The target is the bacterial protein FlgN: MENLITVLGGICDEYDNLLELSTKKKPAIISGNLEELSKITDEEQIVASRINHLDNKRREVIQDIANVVNRDVEDLILTNIIQMLEPRPAEQQKLAKVHDKLKAVVHQVRQVNEQNRDLILNALEMIEFDINMFQAMKAAPETANYNKGAYSAGSAIGVSRNGFDAKQ

The starting binder is a nanobody: QVQLVETGGGLVQAGGSLRLSCATSGFIDPLDLLGWYRQAPGKERELVASILGGNLTQYADSVKGRFTISRDNAKNTISLEMNSLKPDDTAVYYCNIKELFEFVPENWGQGTQVTVSS

Predicted starting complex, target first:
Amino acid sequence: MENLITVLGGICDEYDNLLELSTKKKPAIISGNLEELSKITDEEQIVASRINHLDNKRREVIQDIANVVNRDVEDLILTNIIQMLEPRPAEQQKLAKVHDKLKAVVHQVRQVNEQNRDLILNALEMIEFDINMFQAMKAAPETANYNKGAYSAGSAIGVSRNGFDAKQ
Amino acid sequence: QVQLVETGGGLVQAGGSLRLSCATSGFIDPLDLLGWYRQAPGKERELVASILGGNLTQYADSVKGRFTISRDNAKNTISLEMNSLKPDDTAVYYCNIKELFEFVPENWGQGTQVTVSS
Repeated sequence: MENLITVLGGICDEYDNLLELSTKKKPAIISGNLEELSKITDEEQIVASRINHLDNKRREVIQDIANVVNRDVEDLILTNIIQMLEPRPAEQQKLAKVHDKLKAVVHQVRQVNEQNRDLILNALEMIEFDINMFQAMKAAPETANYNKGAYSAGSAIGVSRNGFDAKQ
Repeated sequence: QVQLVETGGGLVQAGGSLRLSCATSGFIDPLDLLGWYRQAPGKERELVASILGGNLTQYADSVKGRFTISRDNAKNTISLEMNSLKPDDTAVYYCNIKELFEFVPENWGQGTQVTVSS
């Protein structure tokens, strides 16, 4: 049991790191800072690799527990293991606490990741809208050729993809 | 899992131009962050240019106004047009695809050598 609590604590710590990194993504997305976004993504991939390694250790520890208690490993989810520790209230409380922490941080990371994805999708739609409006202002076909080497998301106009495409 | 192959490097005189190309073995997601990096001998790999979604671009200050990144989703290629080349641009150039929300290991090709003689 101590090995399981230790591994889960390590996973929580790495998810806390991932949450911090994913939270830093939001201002990088808003400012269009692709260099910063690239750096944060590199750090996230390192943290995710460590989480995967710890999750492999977690599975090994649960298999060892299943062998000792003569149970099918598929029956040993954390809730069941916590119930099995009823005779050991100190260990039960430790495992329940780390389980609750893990659930909370995983949920928070998911929420931030979804918010960041929505922010990028909205930013890309706004850039496409700006290009279409600029093309319409020039009375050009809706696919005017602008071969500028750098184009930044500097303007927020509506979020609709169908904005000024149909005008003109 | 996606394989990356850089081409278009070579020896060029200062002030000259090159066009690098990166062929990818698979579909490039619109939300993938695409980039060109370079590494000179004894230096760390640095981001030179990046593109997200096809139109959102960013360049290192040292190459701004001289280099242009682009993508062709139909051909699954990423390009770097390099103009007004300087000896300081001499490096091995790599393309890269970063998945922003899947937390997977990144993948690198072997790169293509660019040498700018004075």

The site is mostly helical. One stretch of FlgN presents the nonpolar Leu34 and Leu37, followed by the polar Ser38, Thr41, Asp42, Glu44 and Gln45. Another contributes Asn113, Asn116, Arg117, Ile120 and Leu121. The nanobody meets this surface with its three binding loops, CDR1, CDR2 and CDR3, and part of its framework. Residues are numbered sequentially along each chain, without an antibody numbering scheme. Every structure and binding outcome here comes from computation rather than experiment. Each design makes one substitution in the running best, which at first is the starting nanobody.

The first design makes L100Y in CDR3, where leucine rests against the target's Leu37 and Thr41 and its backbone hydrogen-bonds to Lys25. Against the target, this variant is predicted to perform worse than the running best. It has no reliable pose from which to read new contacts, but a plausible reason is that tyrosine's long, rigid ring does not fit a space that suits leucine.

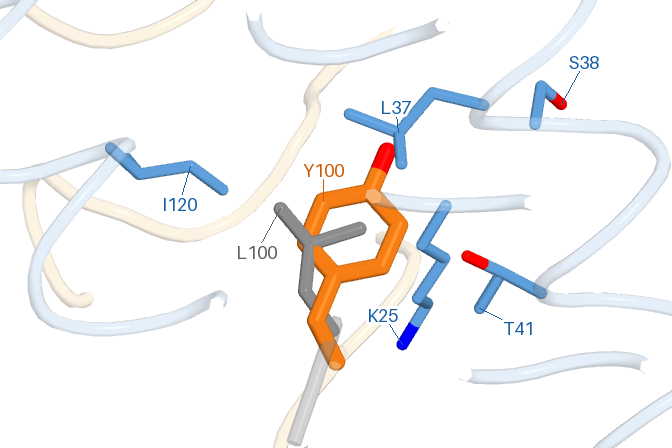
L100Y is laid onto the earlier pose, with the old side chain gray, the new one orange, and target Lys25, Leu37, Ser38, Thr41 and Ile120 blue. Each close-up shows one of several predicted models, with close polar atoms joined by dashes; the text follows the consensus of the predictions, so the two can differ.

In CDR1, L31Q replaces a leucine that lies against the target's Arg117 and Leu121. This substitution weakens predicted binding. The variant cannot be placed with confidence. Leucine probably suits the site because both target Leu121 and the carbon stem of Arg117 offer nonpolar surface, which an amide covers less favorably.

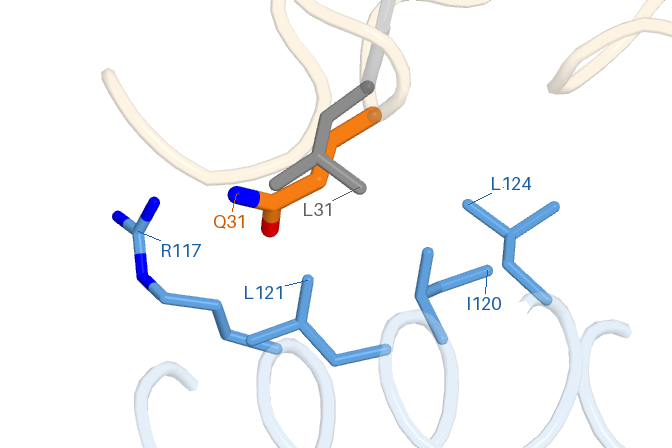
L31Q is shown with target Arg117, Ile120, Leu121 and Leu124.

L33S changes another CDR1 leucine, this one in contact with the target's Leu34, Leu37 and Ser38. Next to the running best, the variant is expected to bind worse. Its position on FlgN is uncertain, though serine is presumably too short and polar to cover the target's leucines.

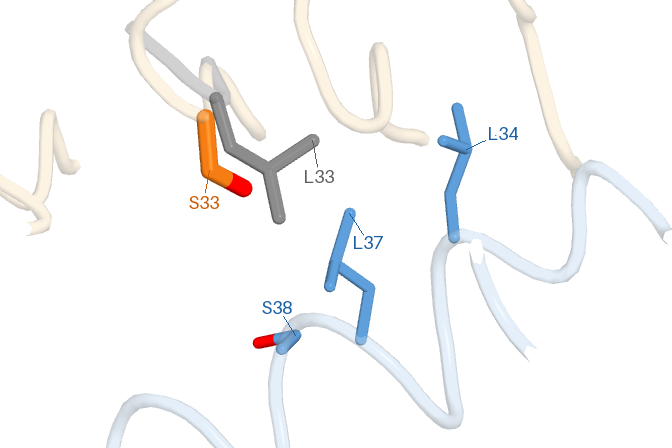
L33S is laid onto the earlier pose beside target Leu34, Leu37 and Ser38.

E99K reverses a charge in CDR3, at a glutamate that only grazes the target's Thr41 and Gln45. By prediction, the mutant should bind far more avidly than the running best, and E99K is carried forward. The lysine merely brushes Thr41, so direct contacts do not explain the gain. Electrostatics might: this part of FlgN carries Asp42 and Glu44, and charges can attract or repel without touching.

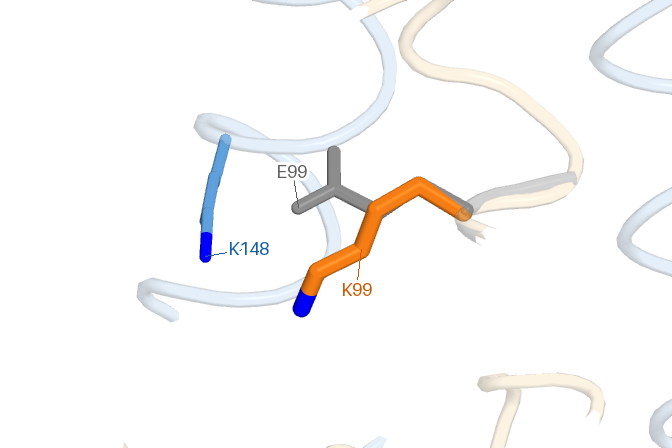
E99K is shown near target Lys148, with the old binder laid onto the new pose.

In CDR2, L52P replaces a leucine that bridges the target's Leu34 and Ile120. The modelled result is severely impaired binding. No dependable pose emerges. Proline lacks leucine's reach, restricts the backbone and removes an amide hydrogen, so it may cost both the nonpolar contact and the local shape of the loop.

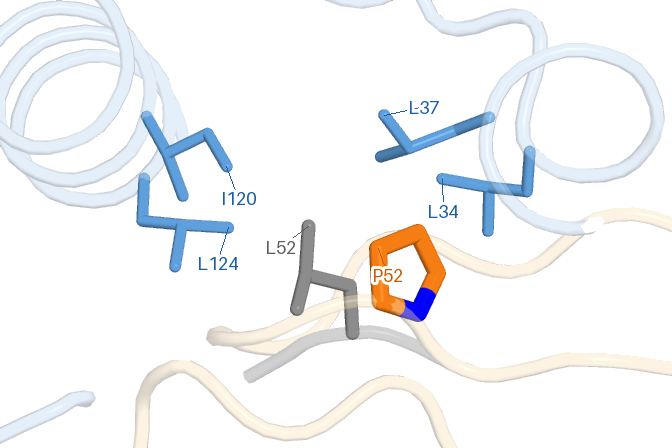
L52P is laid onto the earlier pose among target Leu34, Leu37, Ile120 and Leu124.

K98E alters a CDR3 lysine that runs along the target's Ser38 and Thr41 and forms a salt bridge with Asp42. Here the call is that predicted binding is sharply down. The bound arrangement is unresolved, but the chemistry suggests a cause: glutamate would put a negative charge opposite Asp42, turning attraction into repulsion.

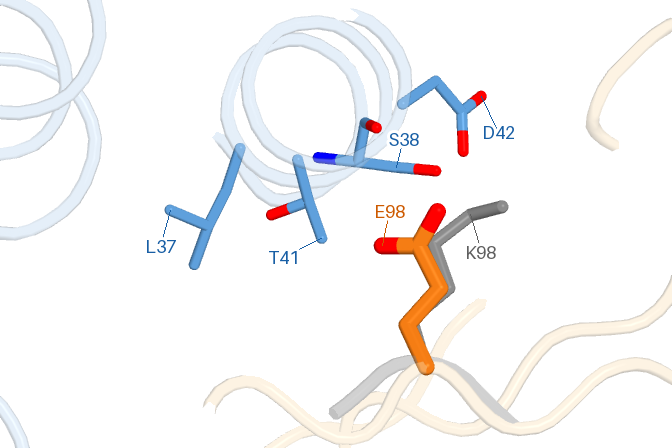
K98E is laid onto the earlier pose beside target Leu37, Ser38, Thr41 and Asp42.

G54I adds a branched side chain to a CDR2 glycine that has no lasting contact with FlgN. Against the target, the variant is computed to perform about on par with the running best, and glycine stays. The pose shifts, and the isoleucine just reaches the target's Glu128. There seems to be room here, but little for a nonpolar group to bury itself against.

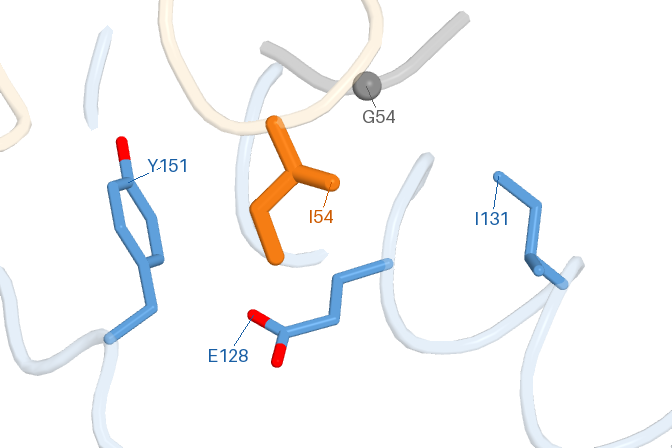
G54I is shown with target Glu128, Ile131 and Tyr151.

F103G removes a CDR3 ring that, in the running best, sits among the target's Leu18, Glu44, Ala48, Asn113, Ala156 and Ile157. The substitution greatly weakens modelled binding. Glycine keeps only a faint touch on Ala48, and the binder moves. Its Lys98 gains a hydrogen bond to target Ser38, while its Leu100 leaves target Leu37 and Thr41. The ring probably both fills a hollow and steadies the rest of CDR3.

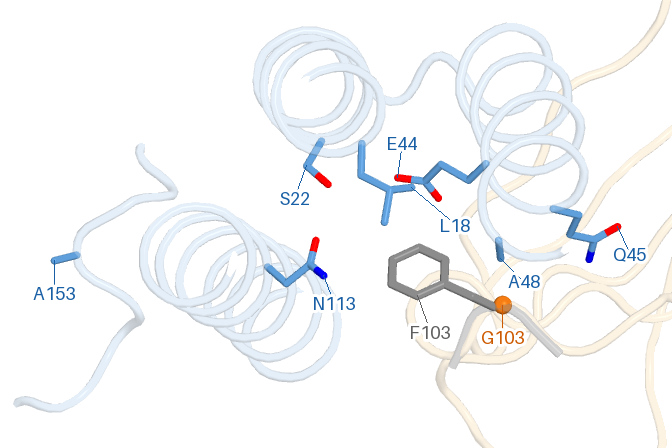
F103G is shown with target residues including Leu18, Glu44, Ala48 and Asn113.

F103M exchanges the same ring, with the same target neighbors, for a flexible nonpolar chain. Next to the running best, this variant is predicted to bind worse. In a shifted pose, methionine lies against the target's Glu44 and Ala48 but misses the ring's other partners, and binder Leu100 loses target Thr41. Nonpolar character alone appears insufficient without the breadth of the ring.

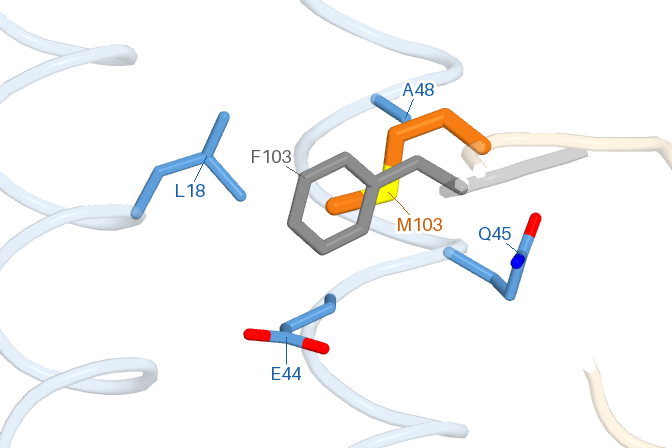
F103M is shown with target Leu18, Glu44, Gln45 and Ala48, the old binder laid onto the new pose.

F101Q changes the other CDR3 phenylalanine, which nestles against the target's Asn113, Asn116, Arg117 and Ile120. The mutant is expected to bind less avidly than the running best. Glutamine retains only Arg117. As the pose shifts, binder Leu100 trades target Leu37 and Thr41 for Ile120, which binder Leu52 no longer touches. Although the ring's partners are mostly polar, they seem to favor a broad, flat surface over another amide.

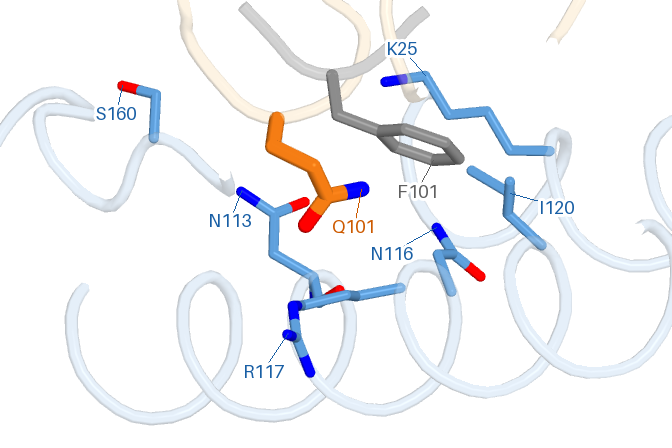
F101Q is shown with target residues including Asn113, Asn116, Arg117 and Ile120.

Further along CDR3, P105H replaces a proline that makes no consistent target contact in the running best. The modelled result is impaired binding. Histidine finds no steady partner either, yet binder Leu100 comes away from target Leu37 and Thr41. The effect is probably indirect, with proline's restricted backbone helping to hold the loop in shape.

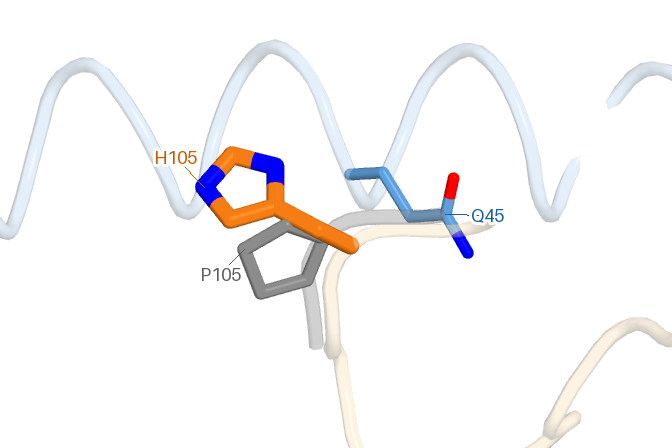
P105H is shown with target Gln45.

F101Y adds a hydroxyl to the ring that meets the target's Asn113, Asn116, Arg117 and Ile120. The call for this design is that predicted binding is down. Tyrosine contacts Asn113 and Arg117, and its backbone hydrogen-bonds to Asn113, but it lacks Asn116 and Ile120. Binder Leu100 swaps target Thr41 for Ile120, and binder Val104 loses its backbone hydrogen bond to target Gln45. Making room for the hydroxyl may unseat the ring.

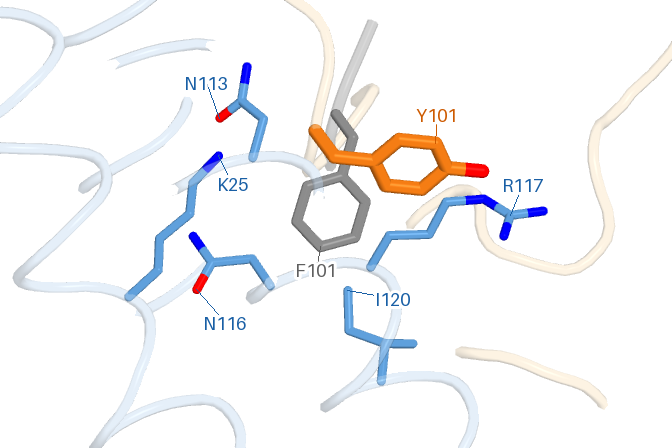
F101Y is shown with target Lys25, Asn113, Asn116, Arg117 and Ile120.

Back in CDR2, G53M puts a long side chain on a glycine that lightly touches the target's Leu124. Against the target, the variant is predicted to perform far worse than the running best. It yields no trustworthy pose. There may be no room for methionine, or the loop may need backbone angles that glycine adopts most easily.

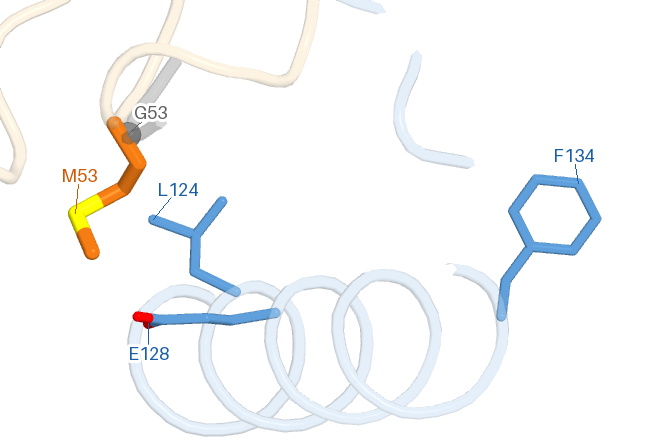
G53M is shown with target Leu124, Glu128 and Phe134.

E106S replaces a CDR3 glutamate lying close to the target's Asp42. The substitution greatly strengthens predicted binding and joins E99K in the running best. Serine makes no regular target contact. The pose adjusts so that binder Pro105 settles against target Gln45, while binder Val104 gives up its backbone hydrogen bond to that residue. The likely benefit is relief of repulsion between two carboxylates, which requires no new contact from serine.

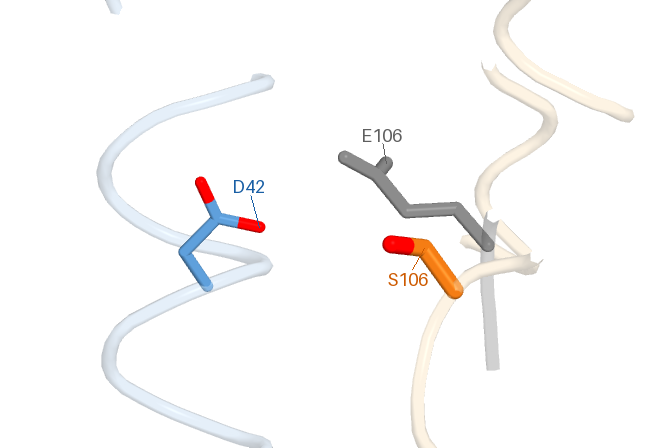
E106S is shown with target Asp42.

F101Y is now made in this new background, where the phenylalanine contacts the target's Asn113, Asn116, Arg117 and Ile120 and its backbone hydrogen-bonds to Asn113. Next to the running best, the variant is computed to bind worse. Tyrosine keeps the backbone bond but packs only against Arg117. In the shifted pose, binder Leu100 reaches target Ile120, and target Gln45 exchanges its contact with binder Pro105 for the bond to Val104. A loss in both backgrounds suggests that the hydroxyl itself fits poorly.

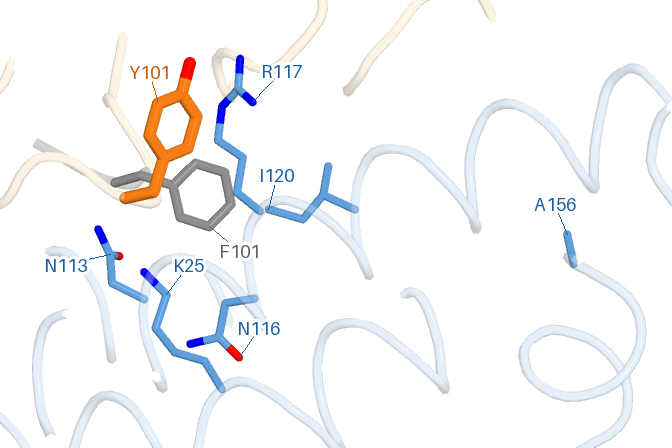
F101Y is shown with target Lys25, Asn113, Asn116, Arg117, Ile120 and Ala156.

N55D introduces a negative charge at a CDR2 asparagine with no stable target contact in the running best. By prediction, the mutant should bind about as the running best does, and it is not carried forward. Aspartate skims the target's Ile127 and Ile131, and the pose moves, with target Gln45 again bonding to binder Val104 and leaving Pro105. This position is probably too peripheral for the charge to matter much.

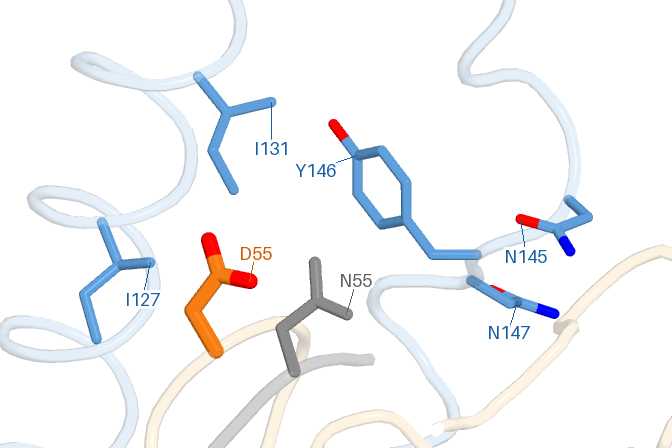
N55D is shown with target Ile127, Ile131, Asn145, Tyr146 and Asn147.

F103M returns to a ring that now lies among the target's Leu18, Glu44, Val109, Asn113, Gly158 and Val159. The modelled result is severely impaired binding. Methionine holds only Leu18 and Glu44. The pose shifts, binder Phe101 loses its backbone hydrogen bond to target Asn113, and target Gln45 once more trades binder Pro105 for the bond to Val104. As before, a slender chain seems unable to fill the ring's space or support its neighbors in the loop.

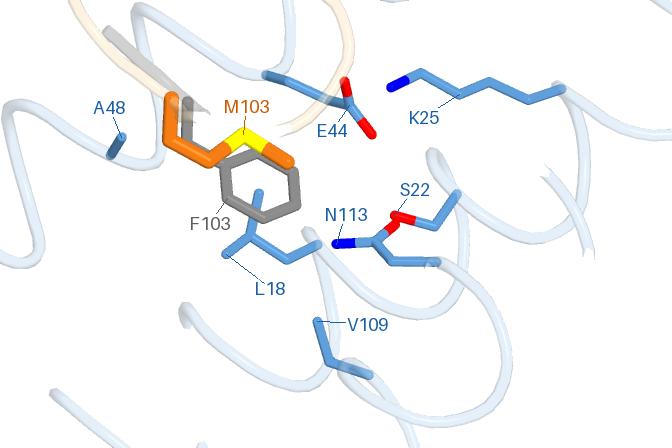
F103M is shown with target residues including Leu18, Glu44, Val109 and Asn113.

The best design overall carries E99K and E106S. It has a confidently modelled interface and is predicted to bind far better than the starting nanobody.

Its sequence is: QVQLVETGGGLVQAGGSLRLSCATSGFIDPLDLLGWYRQAPGKERELVASILGGNLTQYADSVKGRFTISRDNAKNTISLEMNSLKPDDTAVYYCNIKKLFEFVPSNWGQGTQVTVSS

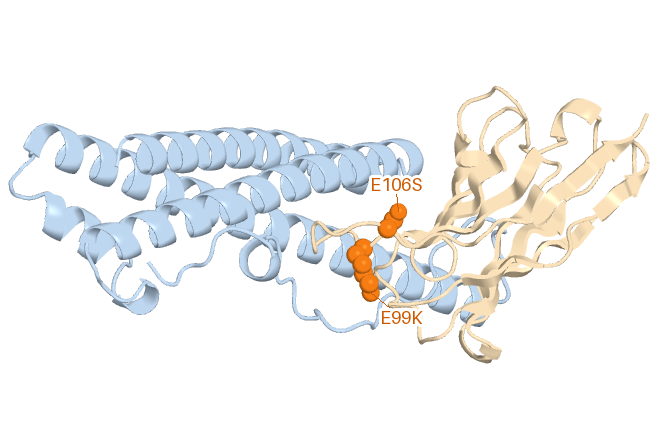
The final complex shows the target in pale blue and the binder in pale orange, with the binder's Lys99 and Ser106 side chains as orange spheres.

Against FlgN, the predictions favor closely fitted nonpolar side chains. In the binder's CDR3, Phe103 occupies the space by target Leu18, Glu44 and Val109, Phe101 covers the surface from target Asn113 to Ile120, and Leu100 rests on target Leu37 and Thr41. Even related replacements, such as methionine at 103 or tyrosine at 101, lower predicted binding. The binder's Leu31, Leu33 and Leu52 extend the nonpolar cover over target Leu34, Ile120 and Leu121. Its Tyr37 and Gln58 add hydrogen bonds, although no design tests their importance.

The predictions also favor a CDR3 whose charge suits the acidic surface around target Asp42: lysine at binder position 98 for the salt bridge, lysine over glutamate at 99, and neutral serine over glutamate at 106. Binder positions 54 and 55 tolerate the substitutions tried without benefiting from them. The changes they disfavor in the binder are acidic residues near target Asp42, polar replacements for the contacting leucines, loss or enlargement of the CDR3 phenylalanine rings, and substitutions likely to crowd or reshape a loop, such as introducing proline at 52, adding bulk at Gly53 or replacing Pro105.